Fitting an antibody to a charged helical surface of COA8

This site on human cytochrome c oxidase assembly factor 8 (COA8) posed a problem of mixed chemistry. Its helices displayed lysines and arginines among acids, glutamines and a few hydrophobic groups. Covering such a surface strips water from charged side chains, a cost that a binder must repay with new interactions. The binder here was an antibody Fv, and all its structures and binding outcomes were computed predictions, with nothing measured in an assay.

Target sequence: APERGAERRDTAPSGVSRFCPPRKSCHDWIGPPDKYSNLRPVHFYIPENESPLEQKLRKLRQETQEWNQQFWANQNLTFSKEKEEFIHSRLKTKGLGLRTESGQKATLNAEEMADFYKEFLSKNFQKHMYYNRDWYKRNFAITFFMGKVALERIWNKLKQKQKKRSN

Starting design: VH: EVQLVESGGGLVQPGRSLRLSCAASGFTFSSYGMNWVRQAPGKGLEWVSYISTSGGSTSYADSVQGRFTISRDNGKNSLYLQMNSLRAEDTALYFCAKDTEYGSWSFDYWGQGTMVTVSS VL: QSELTQPRSVSGSPGQSVTISCTGTSSNIGAGYDVHWYQQHPGKAPKLLISDNSNRPSGVPDRFSGSKSGNTASLTISGLQAEDEADYYCQSYDSSLDAYVFGTGTDVTVL

Computed backbone of the complex, before any changes:
């Protein structure tokens, strides 16, 4: 099986280990690893008076999470399929069956499996380059909107101050 | 060059079903949300449906909710609209439209459209 | 009513400026949602002219400009040219409908 998804800073520093009721939570929270991508989903809080800008940020974060989960789920699936196909093809070329006499799946030696790993990495290099580019673009956009939301909140606090003063 | 090519339109009787397709090329299809937008003859534009990059999130205009289903196959760079229980008011030119990059949610590329006519 | 309101038609002579208004409600433009503008020539697909109220995508002439204030957005075409004769639509998001909404459309005629 392939390794877990490649979020390099996914040591759950913000990982949720304590119960927080979803319906009454005022914060985002992080769920357990997804079965296929091995990534931890974020469950986003929707404030009662969500502004248009806050909504854009939340949707962008949700869509980025979906995109990231799909990429790694597909990569993990592709890795598993191509590994099995490689093994079966090489066994067939050797005139060997897919299972040993004991009924266990037949395997290839380490040198033969190294050929698979090299081929897989080479085939998928460009795909991972595009993934990295899109990942950075998405995170820059998210950071930009987080800044805009922060400024909006400051502005709203100042407007409340002005309102109190004039009343 | 970004291209979106719709197909699957035609003449159908009310109550019947039709499936529209949109073939995408010239961009990383899986990185963008997709939409269907329709235009009745001589009328303006009406948003129909949205699907997120992975298909995990969808939304529909009230007029089609429960009857239409948007889907995508990122492996085939294709977007779909399954239209069930068609009505005369669904008669329109149906466009496939791509979301703009990150956070704008406007529609930067459109196909030429495929015509759906619902008539007895 | 969920459509954004636009004038039915607007006309001008070549070289003049024309402005198309797009008026919404407190659940869309008035709530602070961005406005986008599309140009549609007869028999053609719409083309994005302005995004996020005033942003001009690559390839759109600088004679097209957009603005938004309160419940109303505006598209201005400075130095009107014959090829600007088309239908123009605004678009925003409506929170009460949870849906994207288009304007009623404006037919621009070059005299």
């Amino acid at each position: 099986a392939p390794e877990r998804g490649a979020e390099r800073r996914d040591t759950a520093p913000s990982g949720v280990s304590r119960f927080c009721p979803p319906r009454k939570s005022c914060h985002d929270w992080i769920g357990p690893p997804d079965k296929y991508s091995n990534l931890r989903p974020v469950h986003f809080y929707i404030p009662e008076n969500e502004s248009p800008l806050e909504q854009k940020l939340r949707k962008l974060r949700q869509e980025t999470q979906e995109w990231n989960q799909q990429f790694w789920a597909n990569q993990n699936l592709t890795f598993s399929k191509e590994k099995e196909e490689f093994i079966h093809s090489r066994l067939k070329t050797k005139g060997l069956g897919l299972r040993t006499e004991s009924g266990q799946k037949a395997t290839l030696n380490a040198e033969e499996m190294a050929d698979f790993y090299k081929e897989f990495l080479s085939k998928n290099f460009q795909k991972h380059m595009y993934y990295n580019r899109d990942w950075y673009k998405r995170n820059f956009a998210i950071t930009f909107f987080m800044g805009k939301v922060a400024l909006e909140r400051i502005w709203n606090k100042l407007k409340q101050k002005q309102k109190k003063r004039s009343n | 060059e970004v291209q979106l090519v719709e197909s699957g339109g035609g003449l159908v009787q009310p109550g019947r079903s039709l499936r529209l397709s949109c073939a995408a090329s010239g961009f990383t299809f899986s990185s963008y949300g997709m939409n269907w937008v329709r235009q009745a003859p001589g009328k303006g534009l009406e948003w129909v449906s949205y699907i997120s990059t992975s298909g995990g999130s969808t939304s529909y205009a009230d007029s089609v909710q429960g009857r239409f289903t948007i889907s995508r196959d990122n492996g085939k760079n294709s977007l779909y609209l399954q239209m069930n229980s068609l009505r005369a008011e669904d008669t329109a030119l149906y466009f496939c439209a791509k979301d703009t990059e990150y956070g704008s949610w406007s529609f930067d590329y459109w196909g030429q459209g495929t015509m759906v006519t619902v008539s007895s | 009513q969920s459509e954004l309101t636009q004038p039915r038609s607007v006309s001008g002579s070549p070289g003049q400026s024309v402005t198309i208004s797009c008026t919404g409600t407190s659940s869309n433009i008035g709530a602070g949602y961005d406005v986008h503008w599309y140009q549609q020539h007869p028999g053609k697909a719409p083309k994005l002219l302005i995004s996020d109220n005033s942003n001009r995508p690559s390839g759109v002439p600088d004679r097209f400009s957009g603005s938004k204030s309160g419940n109303t957005a505006s598209l201005t075409i400075s130095g009107l040219q014959a090829e600007d004769e088309a239908d123009y639509y605004c678009q925003s998001y409506d929170s009460s409908l949870d849906a994207y909404v288009f304007g009623t459309g404006t037919d621009v005629t070059v005299l």

Numbering is sequential along each chain. Binder residues carry VH or VL, and unlabelled residues belong to COA8. At the start, VH CDR2 hydrogen-bonded to E63 and E66, VH CDR3 laid aromatic rings against basic side chains, and VL D34 and VL D52 formed salt bridges with K56. Each step modified the best design so far, called the reference.

1. VH T53→W replaced a CDR2 threonine that lightly brushed E63, W67, Q70 and R138. Under this variant, interaction with the target was predicted to be strongly disfavoured, and the starting design remained the reference. The variant could not be placed reliably, so its contacts were unknown. An indole was probably too large for a position so closely surrounded.

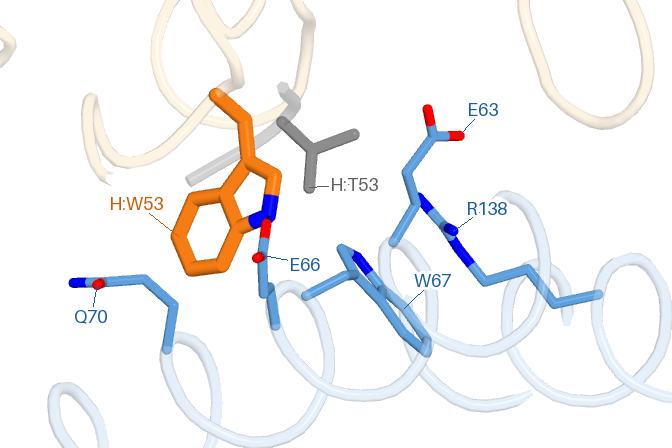
VH T53→W, with the old side chain in gray, the new one in orange, and target E63, E66, W67, Q70 and R138 in blue. Here and below, any dashes link polar atoms that lie close in one sampled model; the text follows the consensus of the predictions, so the two can differ.

2. VH T28→E + VH Y102→D changed a CDR1 threonine that grazed R133 and a CDR3 tyrosine that rested against K137 and R138. Versus the reference, the variant was predicted to bind far more weakly and was dropped. No dependable pose emerged. Acids might seem natural partners for these basic residues, but aspartate cannot cover their long hydrocarbon stems as a ring can. That loss was a plausible cause, although neither swap was tested alone.

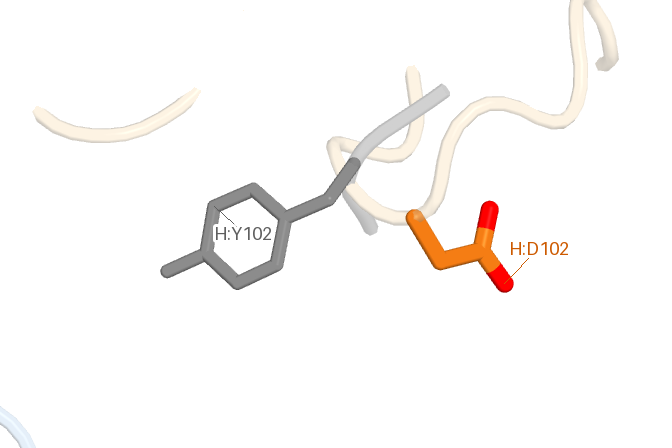
VH Y102→D, with the old binder laid onto the new pose and no target residue close enough to draw.

3. VH S54→N altered a CDR2 serine that hydrogen-bonded to E66 and lay against both E66 and Q70. The predicted outcome for engagement was essentially no change, so the reference stood. Asparagine kept the packing but lost the hydrogen bond, and framework VH N74 lost its bond to Q70. New bonds from VH T53 to the backbone of E63 and W67 may have compensated.

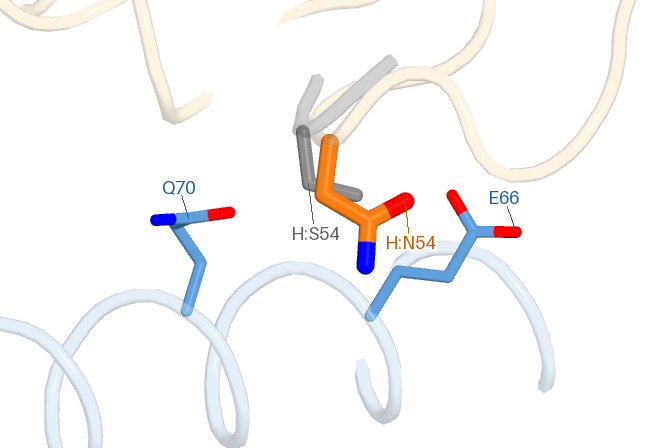
VH S54→N beside target E66 and Q70.

4. VH T53→S + VH Y102→W trimmed the threonine near E63, W67, Q70 and R138 and enlarged the ring on K137 and R138. With these swaps, modelled interaction was favoured, and the variant became the reference. Serine kept the same light contacts, while tryptophan only skimmed A141 and F145. The VH S54 backbone gained a hydrogen bond to Q70, though VL Y93 left Q55. A smaller residue may have let VH CDR2 settle better, but the credit belonged to the pair.

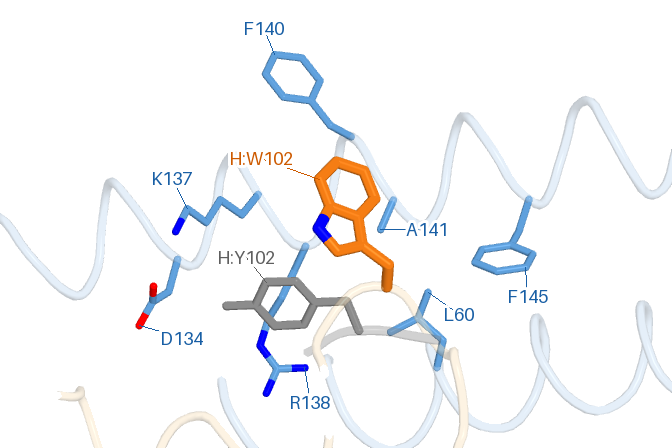
VH Y102→W among target residues including K137, R138, A141 and F145.

5. VH S59→E + VH S104→Y replaced a CDR2 serine with no lasting target contact and a CDR3 serine that grazed K56. The variant was expected to bind more weakly than the reference and was discarded. Neither new side chain found a steady partner. VL Y93 gained a bond to K59, but Q70 lost its bonds to VH N74 and the VH S54 backbone, and VH W105 came away from Q55. The cost therefore seemed indirect.

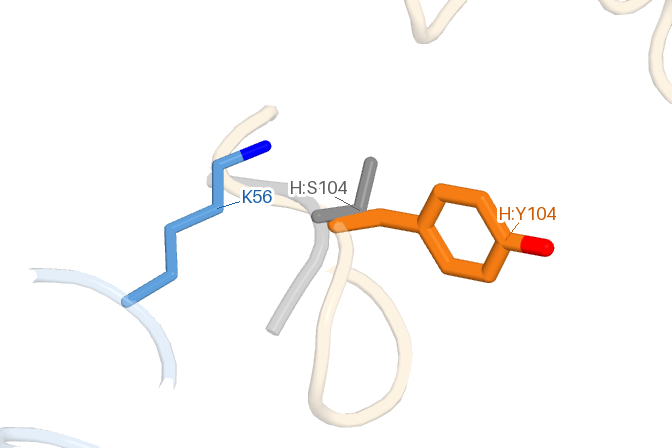
VH S104→Y near target K56.

6. VH W102→Y + VH S106→Y exchanged the tryptophan skimming A141 and F145 and a CDR3 serine that had no steady partner. The result for predicted engagement was a loss, leaving the reference in place. VH Y102 lay against L60, K137 and R138, while VH Y106 made no lasting contact. Hydrogen bonds from the VH S31 backbone to R138 and from VH N74 to Q70 disappeared, perhaps outweighing the added packing.

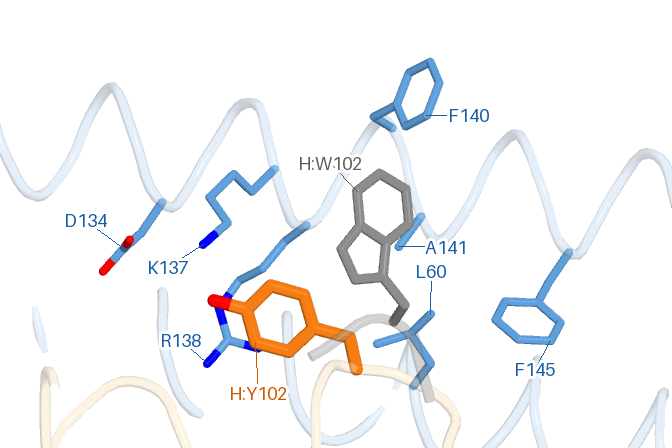
VH W102→Y with target residues including L60, K137, R138 and F145.

7. VH S53→H + VH W102→Y changed the serine lightly touching E63, W67, Q70 and R138, and again the tryptophan near A141 and F145. Under this pair, computed interaction was strongly disfavoured, and neither swap was kept. Histidine pressed against E63 and W67, and tyrosine sat as in step 6. VH S52 came off E63, and Q70 lost its bonds to VH N74 and the VH S54 backbone. Together with step 1, this suggested that bulk at VH 53 displaced its neighbours, even when the larger residue made contacts of its own.

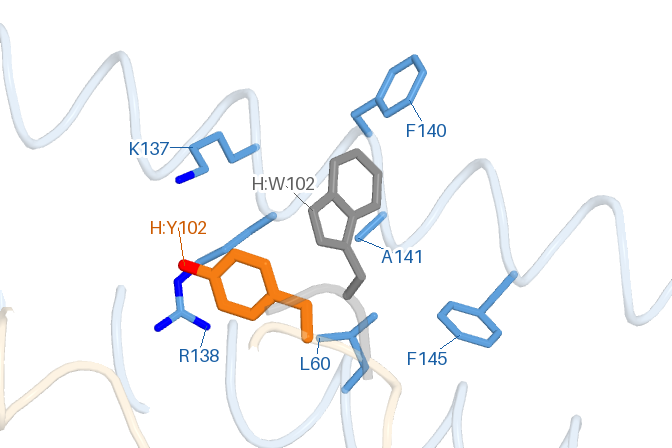
VH W102→Y beside target L60, K137, R138, F140, A141 and F145.

8. VH W102→F + VL Y100→H replaced the same lightly engaged tryptophan and a VL CDR3 tyrosine without steady target contact. Against the reference, the variant was predicted to bind more tightly, and it took over. Phenylalanine rested on K137 and R138, VH Y50 gained packing against E63, and the histidine found no lasting partner. A compact, nonpolar ring plausibly suited the stems of the basic residues, although an indirect contribution from VL H100 could not be excluded.

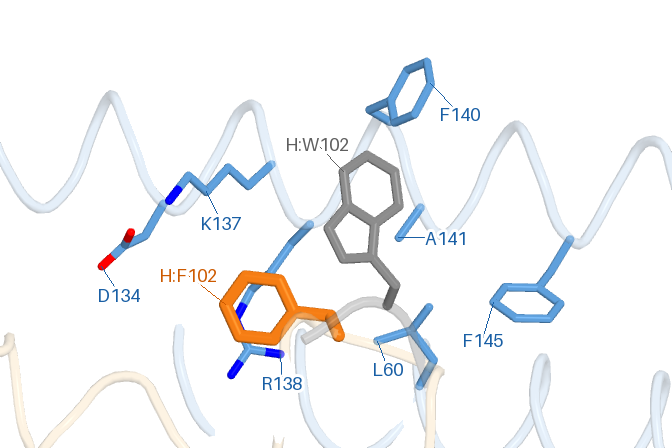
VH W102→F among target residues including D134, K137, R138 and A141.

9. VH S59→E + VH T100→Y + VL N55→E changed residues in VH CDR2, VH CDR3 and VL CDR2, none in steady contact with COA8. The modelled outcome for engagement was an improvement, and all three entered the reference. VH E59 formed a salt bridge with K59, while the other two remained unengaged. VH F102 extended onto D134 and the bridge from VL D52 to K56 reappeared, whereas VH E101 lost its bridge to K137 and the VH G103 backbone its bond to K56. Pairing with K59 was a plausible benefit, but the same glutamate had made no bridge in step 5, so its value apparently depended on the surrounding sequence.

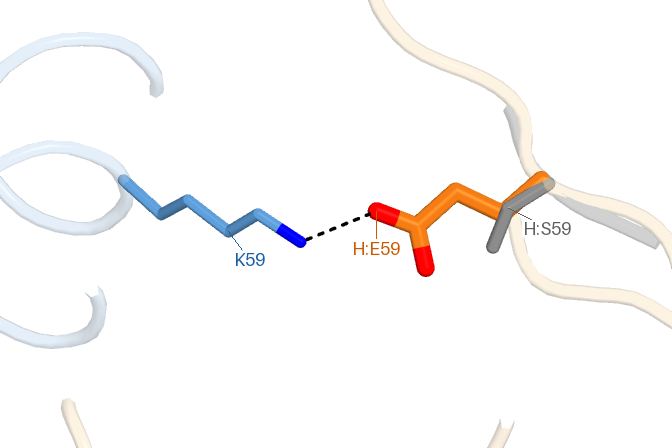
VH S59→E beside target K59.

10. VH S106→G + VL E55→N + VL H100→Y removed a CDR3 side chain and restored the starting VL, all at positions lacking steady target contact. Under this variant, predicted interaction was essentially unaffected, and the reference was retained. The new residues were equally unengaged. The VH G103 backbone regained its bond to K56 while VH Y50 lost its packing against E63, possibly an even trade.

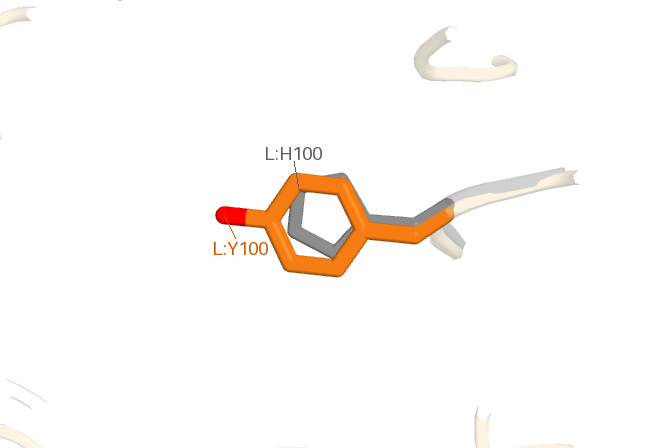
VL H100→Y, with no target residue near enough to draw.

11. VH D99→Q + VL G30→E + VL E55→D neutralised one acid, added another and shortened a third, where none of the old residues held the target. Variant and reference were predicted to bind about equally, so the swaps were not carried forward. No contacts were gained or lost, suggesting that these charges mattered little without a partner on COA8.

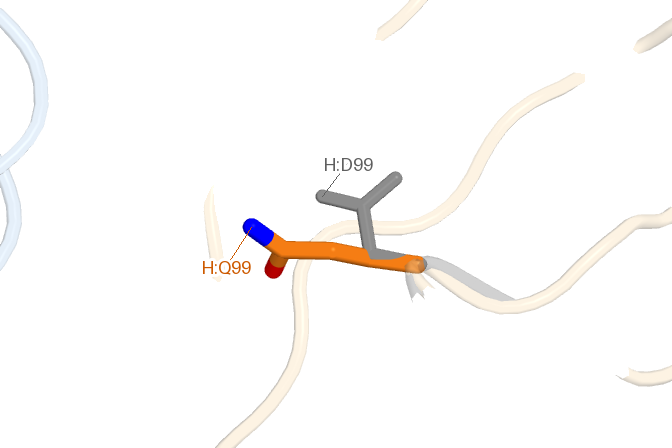
VH D99→Q, with no target residue within drawing distance.

12. VH S104→T + VL E55→N + VL H100→Y replaced residues that made no lasting target contact in the reference. The computed effect on engagement was no real change, and the reference stayed. Threonine brushed K56, and the restored VL residues remained unengaged. K56 gained the VH G103 backbone bond but lost its bridge to VL D52, and VH F102 left D134. These shifts apparently balanced out.

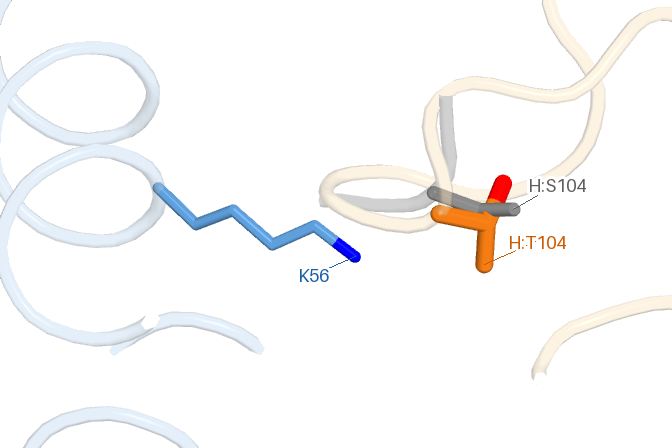
VH S104→T near target K56.

13. VL E55→N + VL A99→G + VL H100→Y combined the same reversions with removal of a CDR3 methyl group, again at positions without steady partners. With these swaps, interaction was predicted to be largely unaffected, and the reference held. None of the new residues engaged COA8, but VL Y93 gained hydrogen bonds to Q55 and K59, as did the VH G103 backbone to K56. The contacts did not explain why no benefit followed.

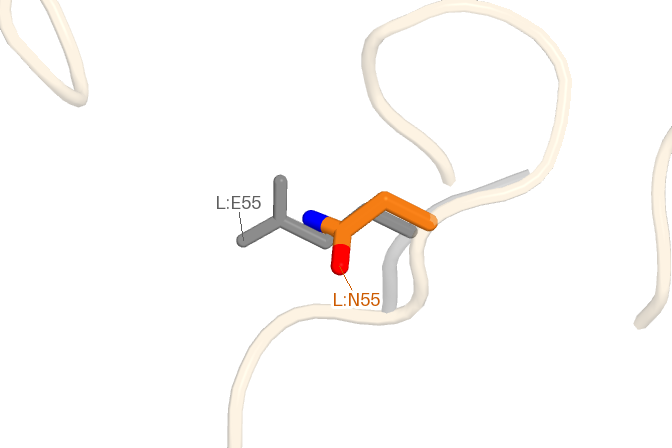
VL E55→N, with no target residue close enough to appear.

14. VL G30→E alone replaced a CDR1 glycine that had no lasting target contact. Compared with the reference, the variant was expected to bind about the same and was not adopted. The glutamate found no partner, which, as in step 11, probably accounted for its lack of effect.

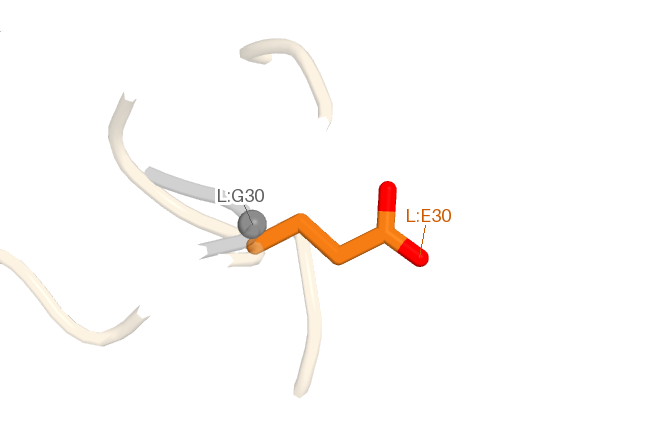
VL G30→E, with no target residue near enough to show.

The best design was the reference from step 9, predicted to bind far better than the start. It carried VH T53→S + VH S59→E + VH T100→Y + VH Y102→F + VL N55→E + VL Y100→H, and its interface was modelled with confidence.

Final design: VH: EVQLVESGGGLVQPGRSLRLSCAASGFTFSSYGMNWVRQAPGKGLEWVSYISSSGGSTEYADSVQGRFTISRDNGKNSLYLQMNSLRAEDTALYFCAKDYEFGSWSFDYWGQGTMVTVSS VL: QSELTQPRSVSGSPGQSVTISCTGTSSNIGAGYDVHWYQQHPGKAPKLLISDNSERPSGVPDRFSGSKSGNTASLTISGLQAEDEADYYCQSYDSSLDAHVFGTGTDVTVL

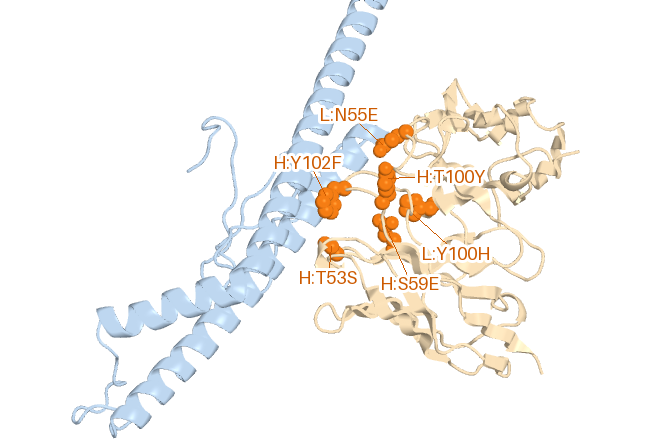
The whole final complex, with COA8 in pale blue, the binder in pale orange, and side chains that differ from the start as orange spheres.

The predictions favoured small polar side chains in the middle of VH CDR2. In the final model, VH S52 joined VH Y50 against E63, VH S53 hydrogen-bonded to R138, and VH S54 held E66 and, with VH N74, Q70. VH T28 and VH S31 added bonds to R133, D134 and R138.

They also favoured rings along the basic side chains and acids at their tips. VH F102 covered K137 and R138, VH W105 covered K56 and K59, and VL Y33 met nearby P52 and Q55. VL D34 and VL D52 paired with K56, and VH E59 with K59. Every gain came from combined swaps, however, and VL E55 and VL H100 appeared dispensable.

Designs with a bulky residue at VH 53, or with aspartate replacing the ring at VH 102, fared far worse, and those with tyrosine at VH 104 or VH 106 also lost ground. Overall, the predictions favoured keeping VH 53 small, keeping VH 102 aromatic, and placing acids where they could reach a target lysine.